Nanobody design against a Sel1 repeat family protein

The target is a Sel1 repeat family protein from the Pseudomonas fluorescens group: MRVAEWLLDSPRLGDSRNAKHLAGRLLKQPAREGVVAAQSRLGQLMCRECGNARDRRIGQDLLRQAARAGDRRAQQELGLLED

The starting binder is this nanobody, numbered sequentially along its chain: QVQLQESGGGLVQAGGSLTLSCAVSGLISSLDAVGWFRQAPGKEREFVAAIYLDDGDTYYTDSVKGRFTISRDNAKNTVFLQMNSLKPEDTAVYYCAAAGANVYVRPRYPRDYQYWGQGTQVTVSS

The two are predicted to dock like this:
């Protein structure tokens, strides 16, 4: 979790395609375990970086799961997608 | 559209081993994960183990780590639960479950699984 946040939040690394791919891989296990912050960050990444409808739908489901748990990032991200 | 059939349950002495099998048929390409759950008399159904079909990652409840192994035979569309060092506390009906579609599957959450087998009884005598 912390390494993935560092990769995505770094001013130098956060926009890198490789950093986003690595962060996505690191978020997989915590998101499967139900860690709300991981679901929020992975859902955001999949919705913004996806090239297909399936990944977007899965990303939205992750954001919905996190938002139901009270995660503000996920709530804000869903508001932008539903506008 | 997916059917699950468990087998391999039975009576075993404490310290013994059993292997459970879950034969998966139907629209298998729609599945993301297969898991095992168990329910002892008077208790809620609890997570045991799961395997993800895309990457092979496995997940276990803490009480079975080091004793149980979940695995898959792609050629036979079968998922196995190898249970070693069995304890009386492992006595339960074991259910195979499968999950997929357009939802993100959390392995420990029964609600995320859409398909369930009928269950197989495992009894561990002391």
């Amino acid at each position: 979790m912390r390494v993935a946040e560092w990769l995505l939040d770094s001013p130098r690394l956060g926009d890198s395609r490789n950093a986003k791919h690595l962060a996505g891989r690191l978020l997989k296990q915590p998101a499967r375990e139900g860690v709300v912050a991981a679901q929020s960050r992975l859902g955001q990444l999949m919705c913004r970086e996806c090239g297909n409808a399936r990944d977007r739908r899965i990303g939205q489901d992750l954001l919905r799961q996190a938002a139901r748990a009270g995660d503000r990032r996920a709530q804000q991200e869903l508001g932008l997608l539903e506008d | 559209q997916v059917q699950l059939q468990e087998s391999g349950g039975g009576l075993v002495q404490a310290g013994g081993s059993l292997t459970l099998s879950c034969a998966v048929s139907g629209l298998i390409s729609s599945l993301d994960a297969v898991g095992w759950f168990r329910q002892a008399p008077g208790k809620e159904r609890e997570f045991v183990a799961a395997i993800y079909l895309d990457d092979g990652d496995t997940y276990y409840t803490d009480s079975v780590k080091g004793r149980f192994t979940i695995s898959r035979d792609n050629a036979k569309n079968t998922v196995f639960l190898q249970m070693n060092s069995l304890k009386p506390e492992d006595t339960a009906v074991y259910y195979c479950a499968a999950a997929g579609a357009n939802v993100y599957v959390r392995p420990r959450y029964p609600r995320d699984y859409q398909y369930w087998g009928q269950g197989t009884q495992v009894t561990v005598s002391s």

All structures and effects on binding described here are computed predictions, not measurements.

1. In the binder's CDR3, Tyr104 hydrogen-bonds to the backbone of target Lys28 and rests against Ala31, Arg32, Ile58 and Leu62. What does changing tyrosine 104 to phenylalanine do to the complex? It is predicted to strengthen it, and this becomes the working design. Phe104 loses the Lys28 bond but keeps the ring contacts and its backbone hydrogen bonds to target Asp61 and Gln65. This largely nonpolar site probably suits a ring without a hydroxyl.

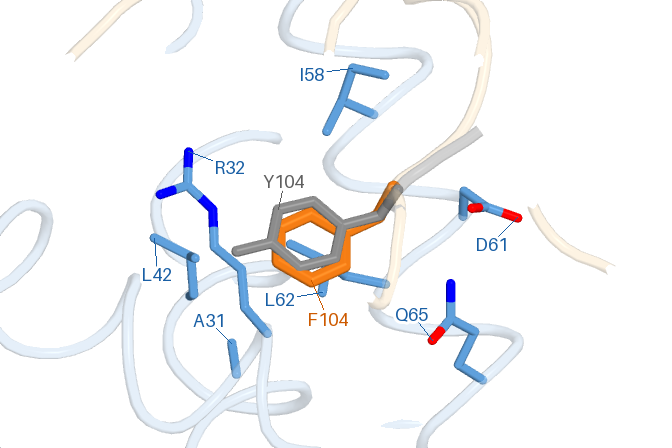
Tyrosine 104 to phenylalanine near target Ala31, Arg32, Ile58 and Leu62, with the old side chain gray, the new one orange and target residues blue. Dashes in these pictures mark polar contacts in a single prediction; the discussion ignores those that don't recur across predictions.

2. Binder Tyr59, in CDR2, lies against target Gln29, Arg32 and Glu33 and hydrogen-bonds to Arg32, while Arg106 in CDR3 touches target Gln65. How does binding fare with tyrosine 59 to arginine plus arginine 106 to serine? Predicted binding is severely impaired. No reliable bound arrangement emerges. A positive charge replacing the ring beside target Arg32 could be responsible, but so could the shorter side chain at 106.

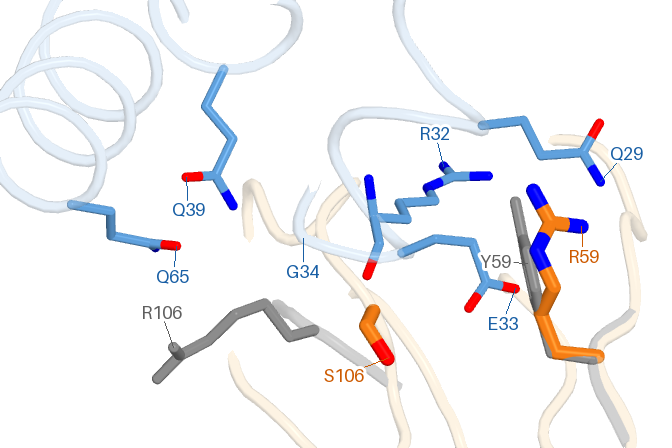
Tyrosine 59 to arginine and arginine 106 to serine, overlaid on the working design's pose, near target Gln29, Arg32, Glu33 and Gln65.

3. Binder Tyr52, also in CDR2, leans on target Arg32, as does Tyr59. Should we worry about tyrosine 52 to phenylalanine plus tyrosine 59 to leucine? Yes, binding is predicted to worsen. Phe52 still meets Arg32, but Leu59 reaches only Glu33. Lost coverage of Gln29 and Arg32 is a plausible cause, though the substitutions are not separated.

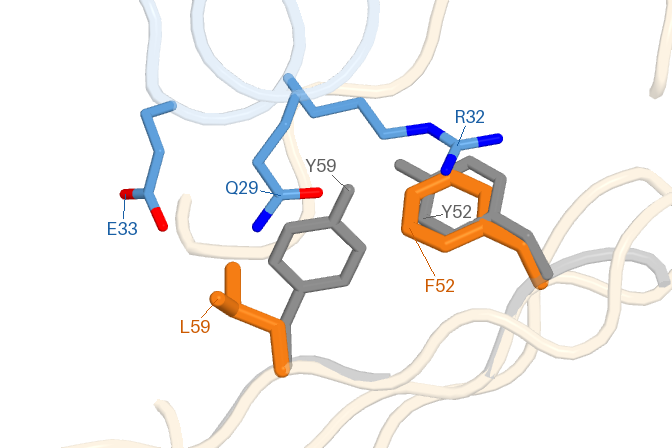
Tyrosine 52 to phenylalanine and tyrosine 59 to leucine beside target Gln29, Arg32 and Glu33.

4. Binder Phe104 occupies the site around target Ile58 and Leu62, and Arg108 in CDR3 forms a salt bridge with target Glu33. How do phenylalanine 104 to alanine and arginine 108 to glutamate affect the bound state? The modelled complex is greatly destabilised, with no dependable placement of the binder. Alanine would leave the site mostly empty, and glutamate would face a like charge; either could contribute.

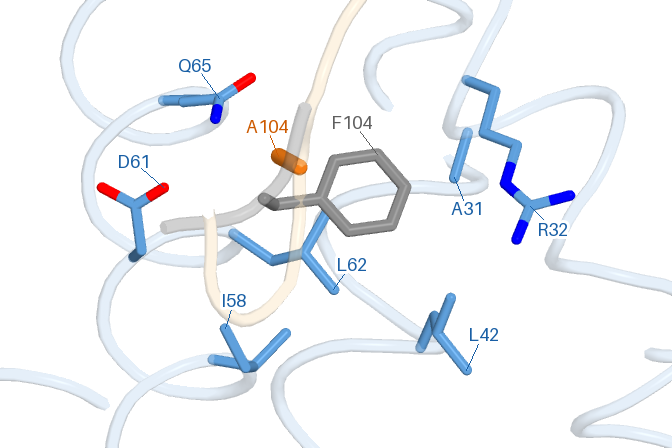
Phenylalanine 104 to alanine, overlaid on the working design's pose, near target Ala31, Arg32, Ile58 and Leu62.

5. The binder's Phe104 ring touches target Arg32 as well as Ala31, Ile58 and Leu62. Is phenylalanine 104 to glutamate a favourable change? No, it is predicted to be unfavourable. Glu104 pairs with Arg32 and touches Leu62, but loses Ala31, Ile58 and the backbone bonds to Asp61 and Gln65. A salt bridge apparently cannot replace the ring here.

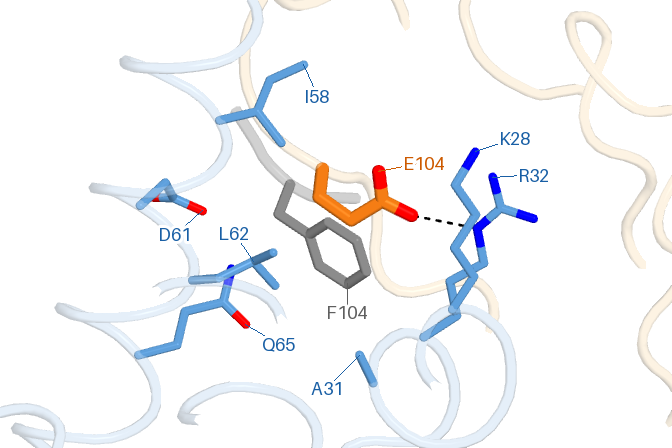
Phenylalanine 104 to glutamate near target Arg32, Ile58 and Leu62.

6. Binder Arg108 pairs with target Glu33. What does arginine 108 to alanine alone do to the strength of the complex? Nothing notable is predicted, so Arg108 stays. Ala108 has no lasting target contact, while binder Asn102 gains a hydrogen bond to target Arg57. The salt bridge seems dispensable, so its loss alone is unlikely to explain design 4.

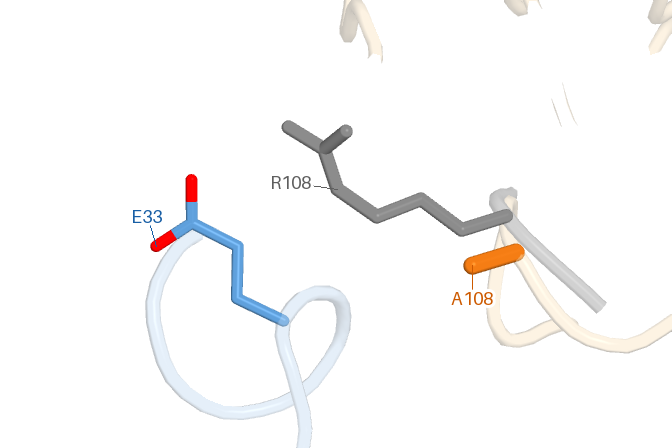
Arginine 108 to alanine beside target Glu33.

7. Binder Tyr52 contacts target Arg32, and Val103 in CDR3 contacts target Asp61. How does binding fare with tyrosine 52 to phenylalanine plus valine 103 to tyrosine? Predicted binding improves, and both substitutions enter the working design. Each new residue keeps its predecessor's partner, so the contacts do not explain the gain. Tyr103 may cover more surface, but neither change can be credited alone.

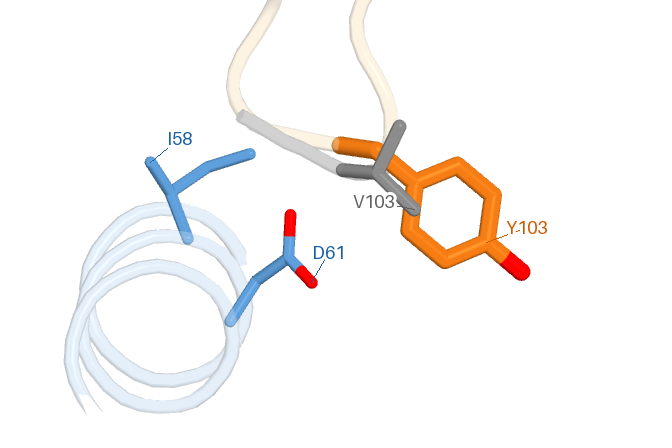
Valine 103 to tyrosine beside target Ile58 and Asp61.

8. Binder Ala101, in CDR3, makes a backbone hydrogen bond to target Arg54. Is alanine 101 to leucine cause for concern? No, it appears to leave predicted binding alone, and is not kept. Leu101 rests against Arg54 in place of that bond, perhaps an even trade.

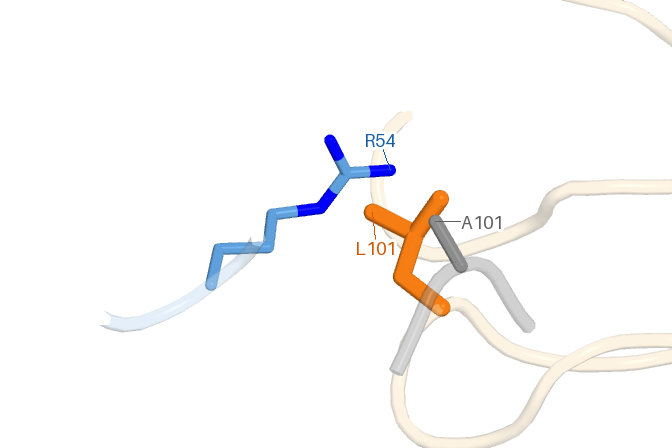
Alanine 101 to leucine beside target Arg54.

9. With binder Ala101 again bonded to target Arg54, how does alanine 101 to glutamine affect the bound state? The computed bound state is about as stable, and alanine stays. Gln101 only grazes target Arg54 and Ile58. Extra side-chain length, polar or nonpolar, seems to add little here.

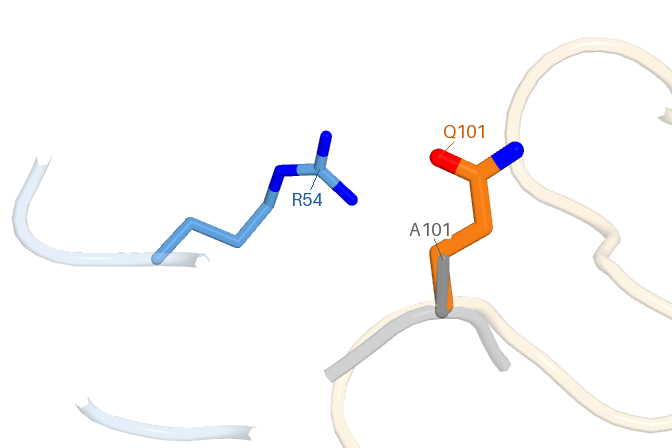
Alanine 101 to glutamine beside target Arg54.

10. Binder Tyr103 lies on target Asp61, and Phe104 now touches target Leu42 along with Ala31, Arg32, Ile58 and Leu62. Is tyrosine 103 to glutamate plus phenylalanine 104 to methionine favourable? No, the prediction is strongly unfavourable. Glu103 puts a negative charge against Asp61. Met104 keeps the backbone bonds, Ile58 and Leu62, but loses Ala31, Arg32 and Leu42. Repulsion and poorer filling may both contribute.

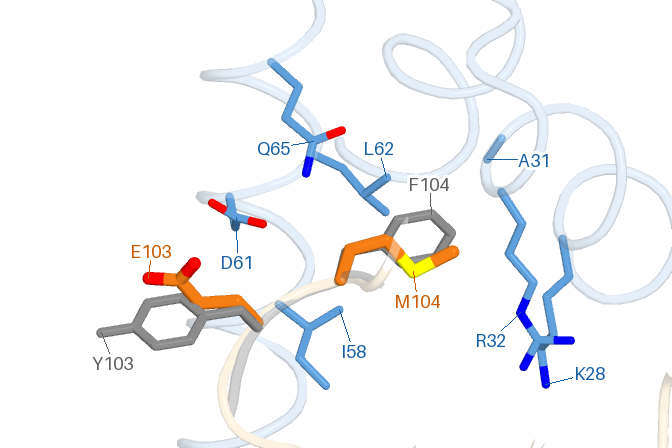
Tyrosine 103 to glutamate and phenylalanine 104 to methionine near target Arg32, Ile58, Asp61 and Leu62.

11. Binder Phe52 meets target Arg32, and Tyr103 meets target Asp61. What do phenylalanine 52 to isoleucine and tyrosine 103 to phenylalanine do to the complex? They are predicted to weaken it. Both keep their partners, but binder Asp54, Asp55 and Asp57 lose their salt bridges to Arg32, which instead engages binder Asp32 and the Val105 backbone. Binder Arg108 also settles against target Glu33. The rearrangement around Arg32 may be the cost, though either substitution could cause it.

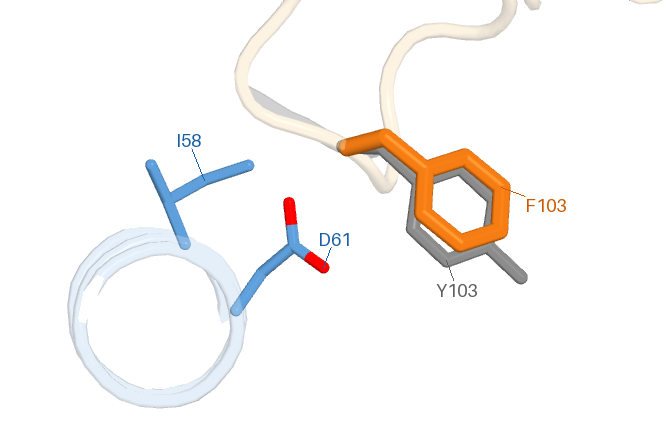
Tyrosine 103 to phenylalanine beside target Ile58 and Asp61.

12. Binder Asn102, in CDR3, hydrogen-bonds to target Arg57. How does binding fare with asparagine 102 to aspartate? Predicted binding is essentially unchanged, and the substitution is not adopted. Asp102 makes a salt bridge and a backbone hydrogen bond with Arg57. The cost of stripping water from the charges may cancel their attraction.

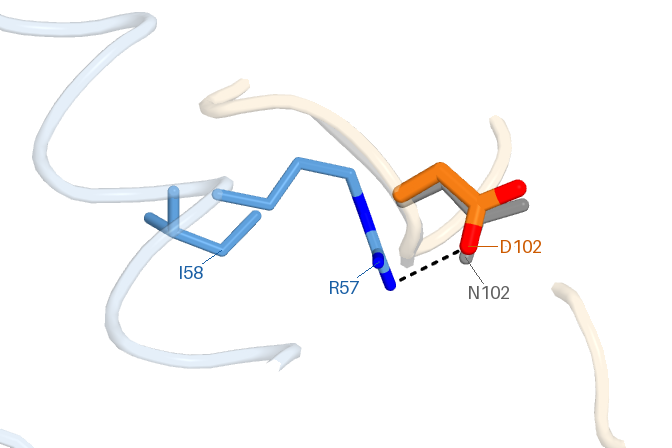
Asparagine 102 to aspartate beside target Arg57 and Ile58.

13. Binder Asp54, in CDR2, forms a salt bridge with target Arg32. Should we worry about aspartate 54 to leucine? No, binding is expected to stay much the same, and Asp54 is retained. Leu54 makes no consistent target contact. The neighbouring Asp55 and Asp57 probably suffice to balance Arg32.

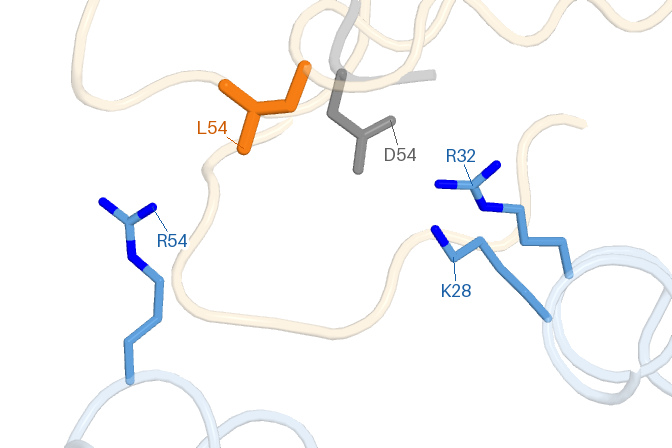
Aspartate 54 to leucine near target Lys28, Arg32 and Arg54.

14. Binder Asn102 still holds its hydrogen bond to target Arg57. How does asparagine 102 to proline affect the bound state? It is predicted to stabilise it, and Pro102 joins the working design. Proline rests against Arg57, while target Arg54 gains a bond to the binder's Ser30 backbone and a salt bridge to binder Asp32, both in CDR1. Binder Ala101 swaps its backbone bond to Arg54 for close contact, and Arg106 stops leaning on target Gln65. Proline may stiffen CDR3 in a shape that fits.

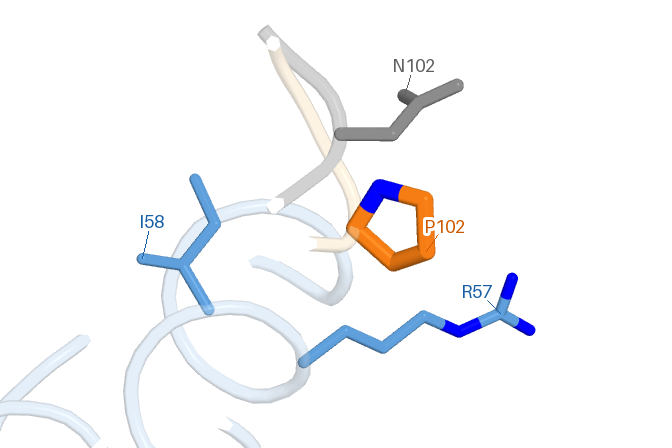
Asparagine 102 to proline beside target Arg57 and Ile58.

15. Binder Asp57, in CDR2, pairs with target Arg32. Is aspartate 57 to glutamine favourable? It is predicted to be neutral, and is not carried forward. Gln57 only brushes target Gln29 and Arg32, while binder Tyr59 gains a hydrogen bond to Gln29. As at position 54, the remaining aspartates probably compensate.

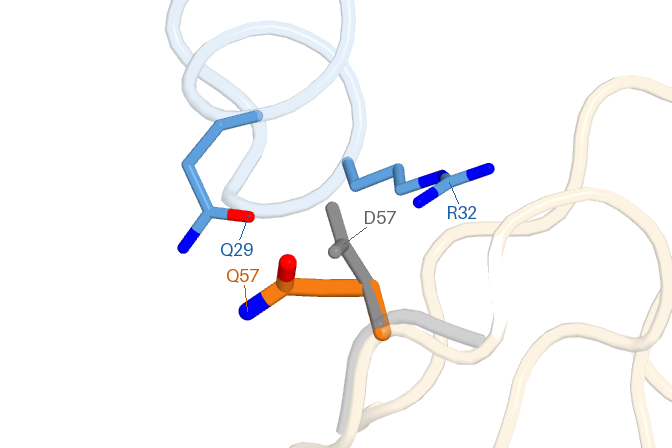
Aspartate 57 to glutamine beside target Gln29 and Arg32.

16. Binder Tyr103 rests on target Asp61. What does tyrosine 103 to proline do to the complex? It weakens it greatly in the prediction. Pro103 hardly reaches Asp61, binder Ser30 and Ala101 lose those contacts with target Arg54, and Pro102 leaves target Arg57. A new salt bridge from binder Asp55 to target Lys28 does not make up for this. Proline here probably distorts the loop as well as removing the aromatic ring.

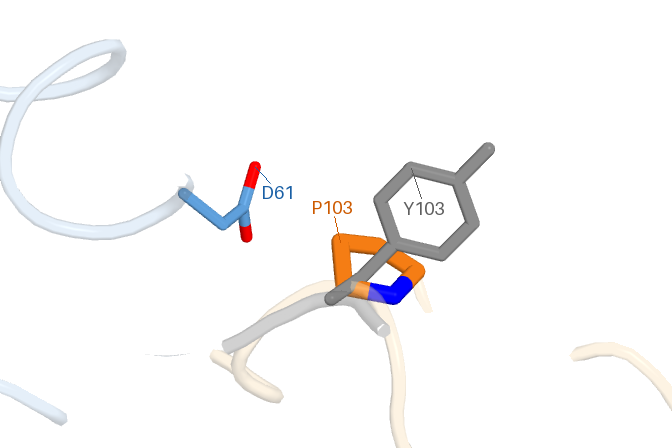
Tyrosine 103 to proline beside target Asp61.

17. Binder Tyr59 spans target Gln29, Arg32 and Glu33. How does binding fare with tyrosine 59 to threonine? Predicted binding is severely impaired, and no trustworthy bound arrangement is found. Threonine keeps a hydroxyl but is probably too short to cover this stretch of helix. A need for the ring would also fit designs 2 and 3.

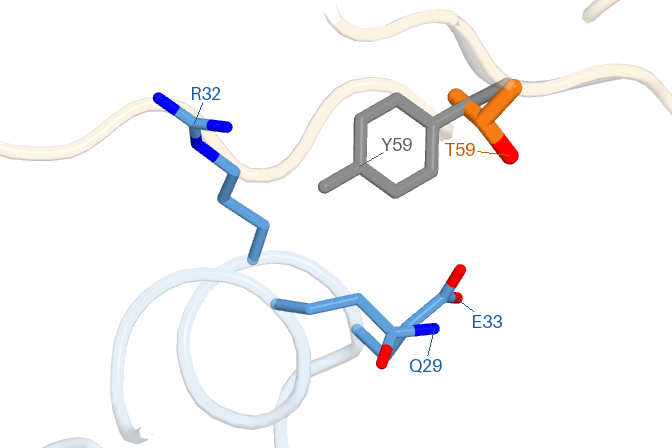
Tyrosine 59 to threonine, overlaid on the working design's pose, beside target Gln29, Arg32 and Glu33.

The best overall is design 14, which carries Phe52, Pro102, Tyr103 and Phe104. It has a confidently modelled interface and is predicted to bind far better than the starting nanobody: QVQLQESGGGLVQAGGSLTLSCAVSGLISSLDAVGWFRQAPGKEREFVAAIFLDDGDTYYTDSVKGRFTISRDNAKNTVFLQMNSLKPEDTAVYYCAAAGAPYFVRPRYPRDYQYWGQGTQVTVSS

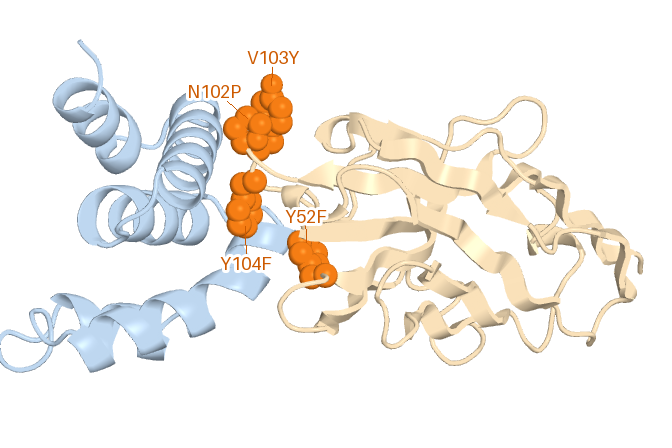
The final complex, with the target pale blue, the binder pale orange and side chains that differ from the start shown as orange spheres.

For this helical target, the predictions favour aromatic anchors at binder positions 104 and 59. Phenylalanine at 104 fills the site formed by target Ala31, Arg32, Leu42, Ile58 and Leu62, with its backbone bonded to Asp61 and Gln65. Tyrosine at 59 covers target Gln29, Arg32 and Glu33. They also favour proline at 102 against target Arg57 and, as a pair, phenylalanine at 52 against Arg32 and tyrosine at 103 against Asp61.

Charged contacts appear more forgiving. Binder Asp54, Asp57 and Arg108 can each be replaced singly by the uncharged residues tried, and position 101 tolerates larger side chains, although the design that loses the whole aspartate cluster's hold on target Arg32 fares worse. The predictions argue against giving up the ring at 59 or 104, against proline at 103 and, less certainly, against placing like charges opposite target Arg32, Glu33 or Asp61.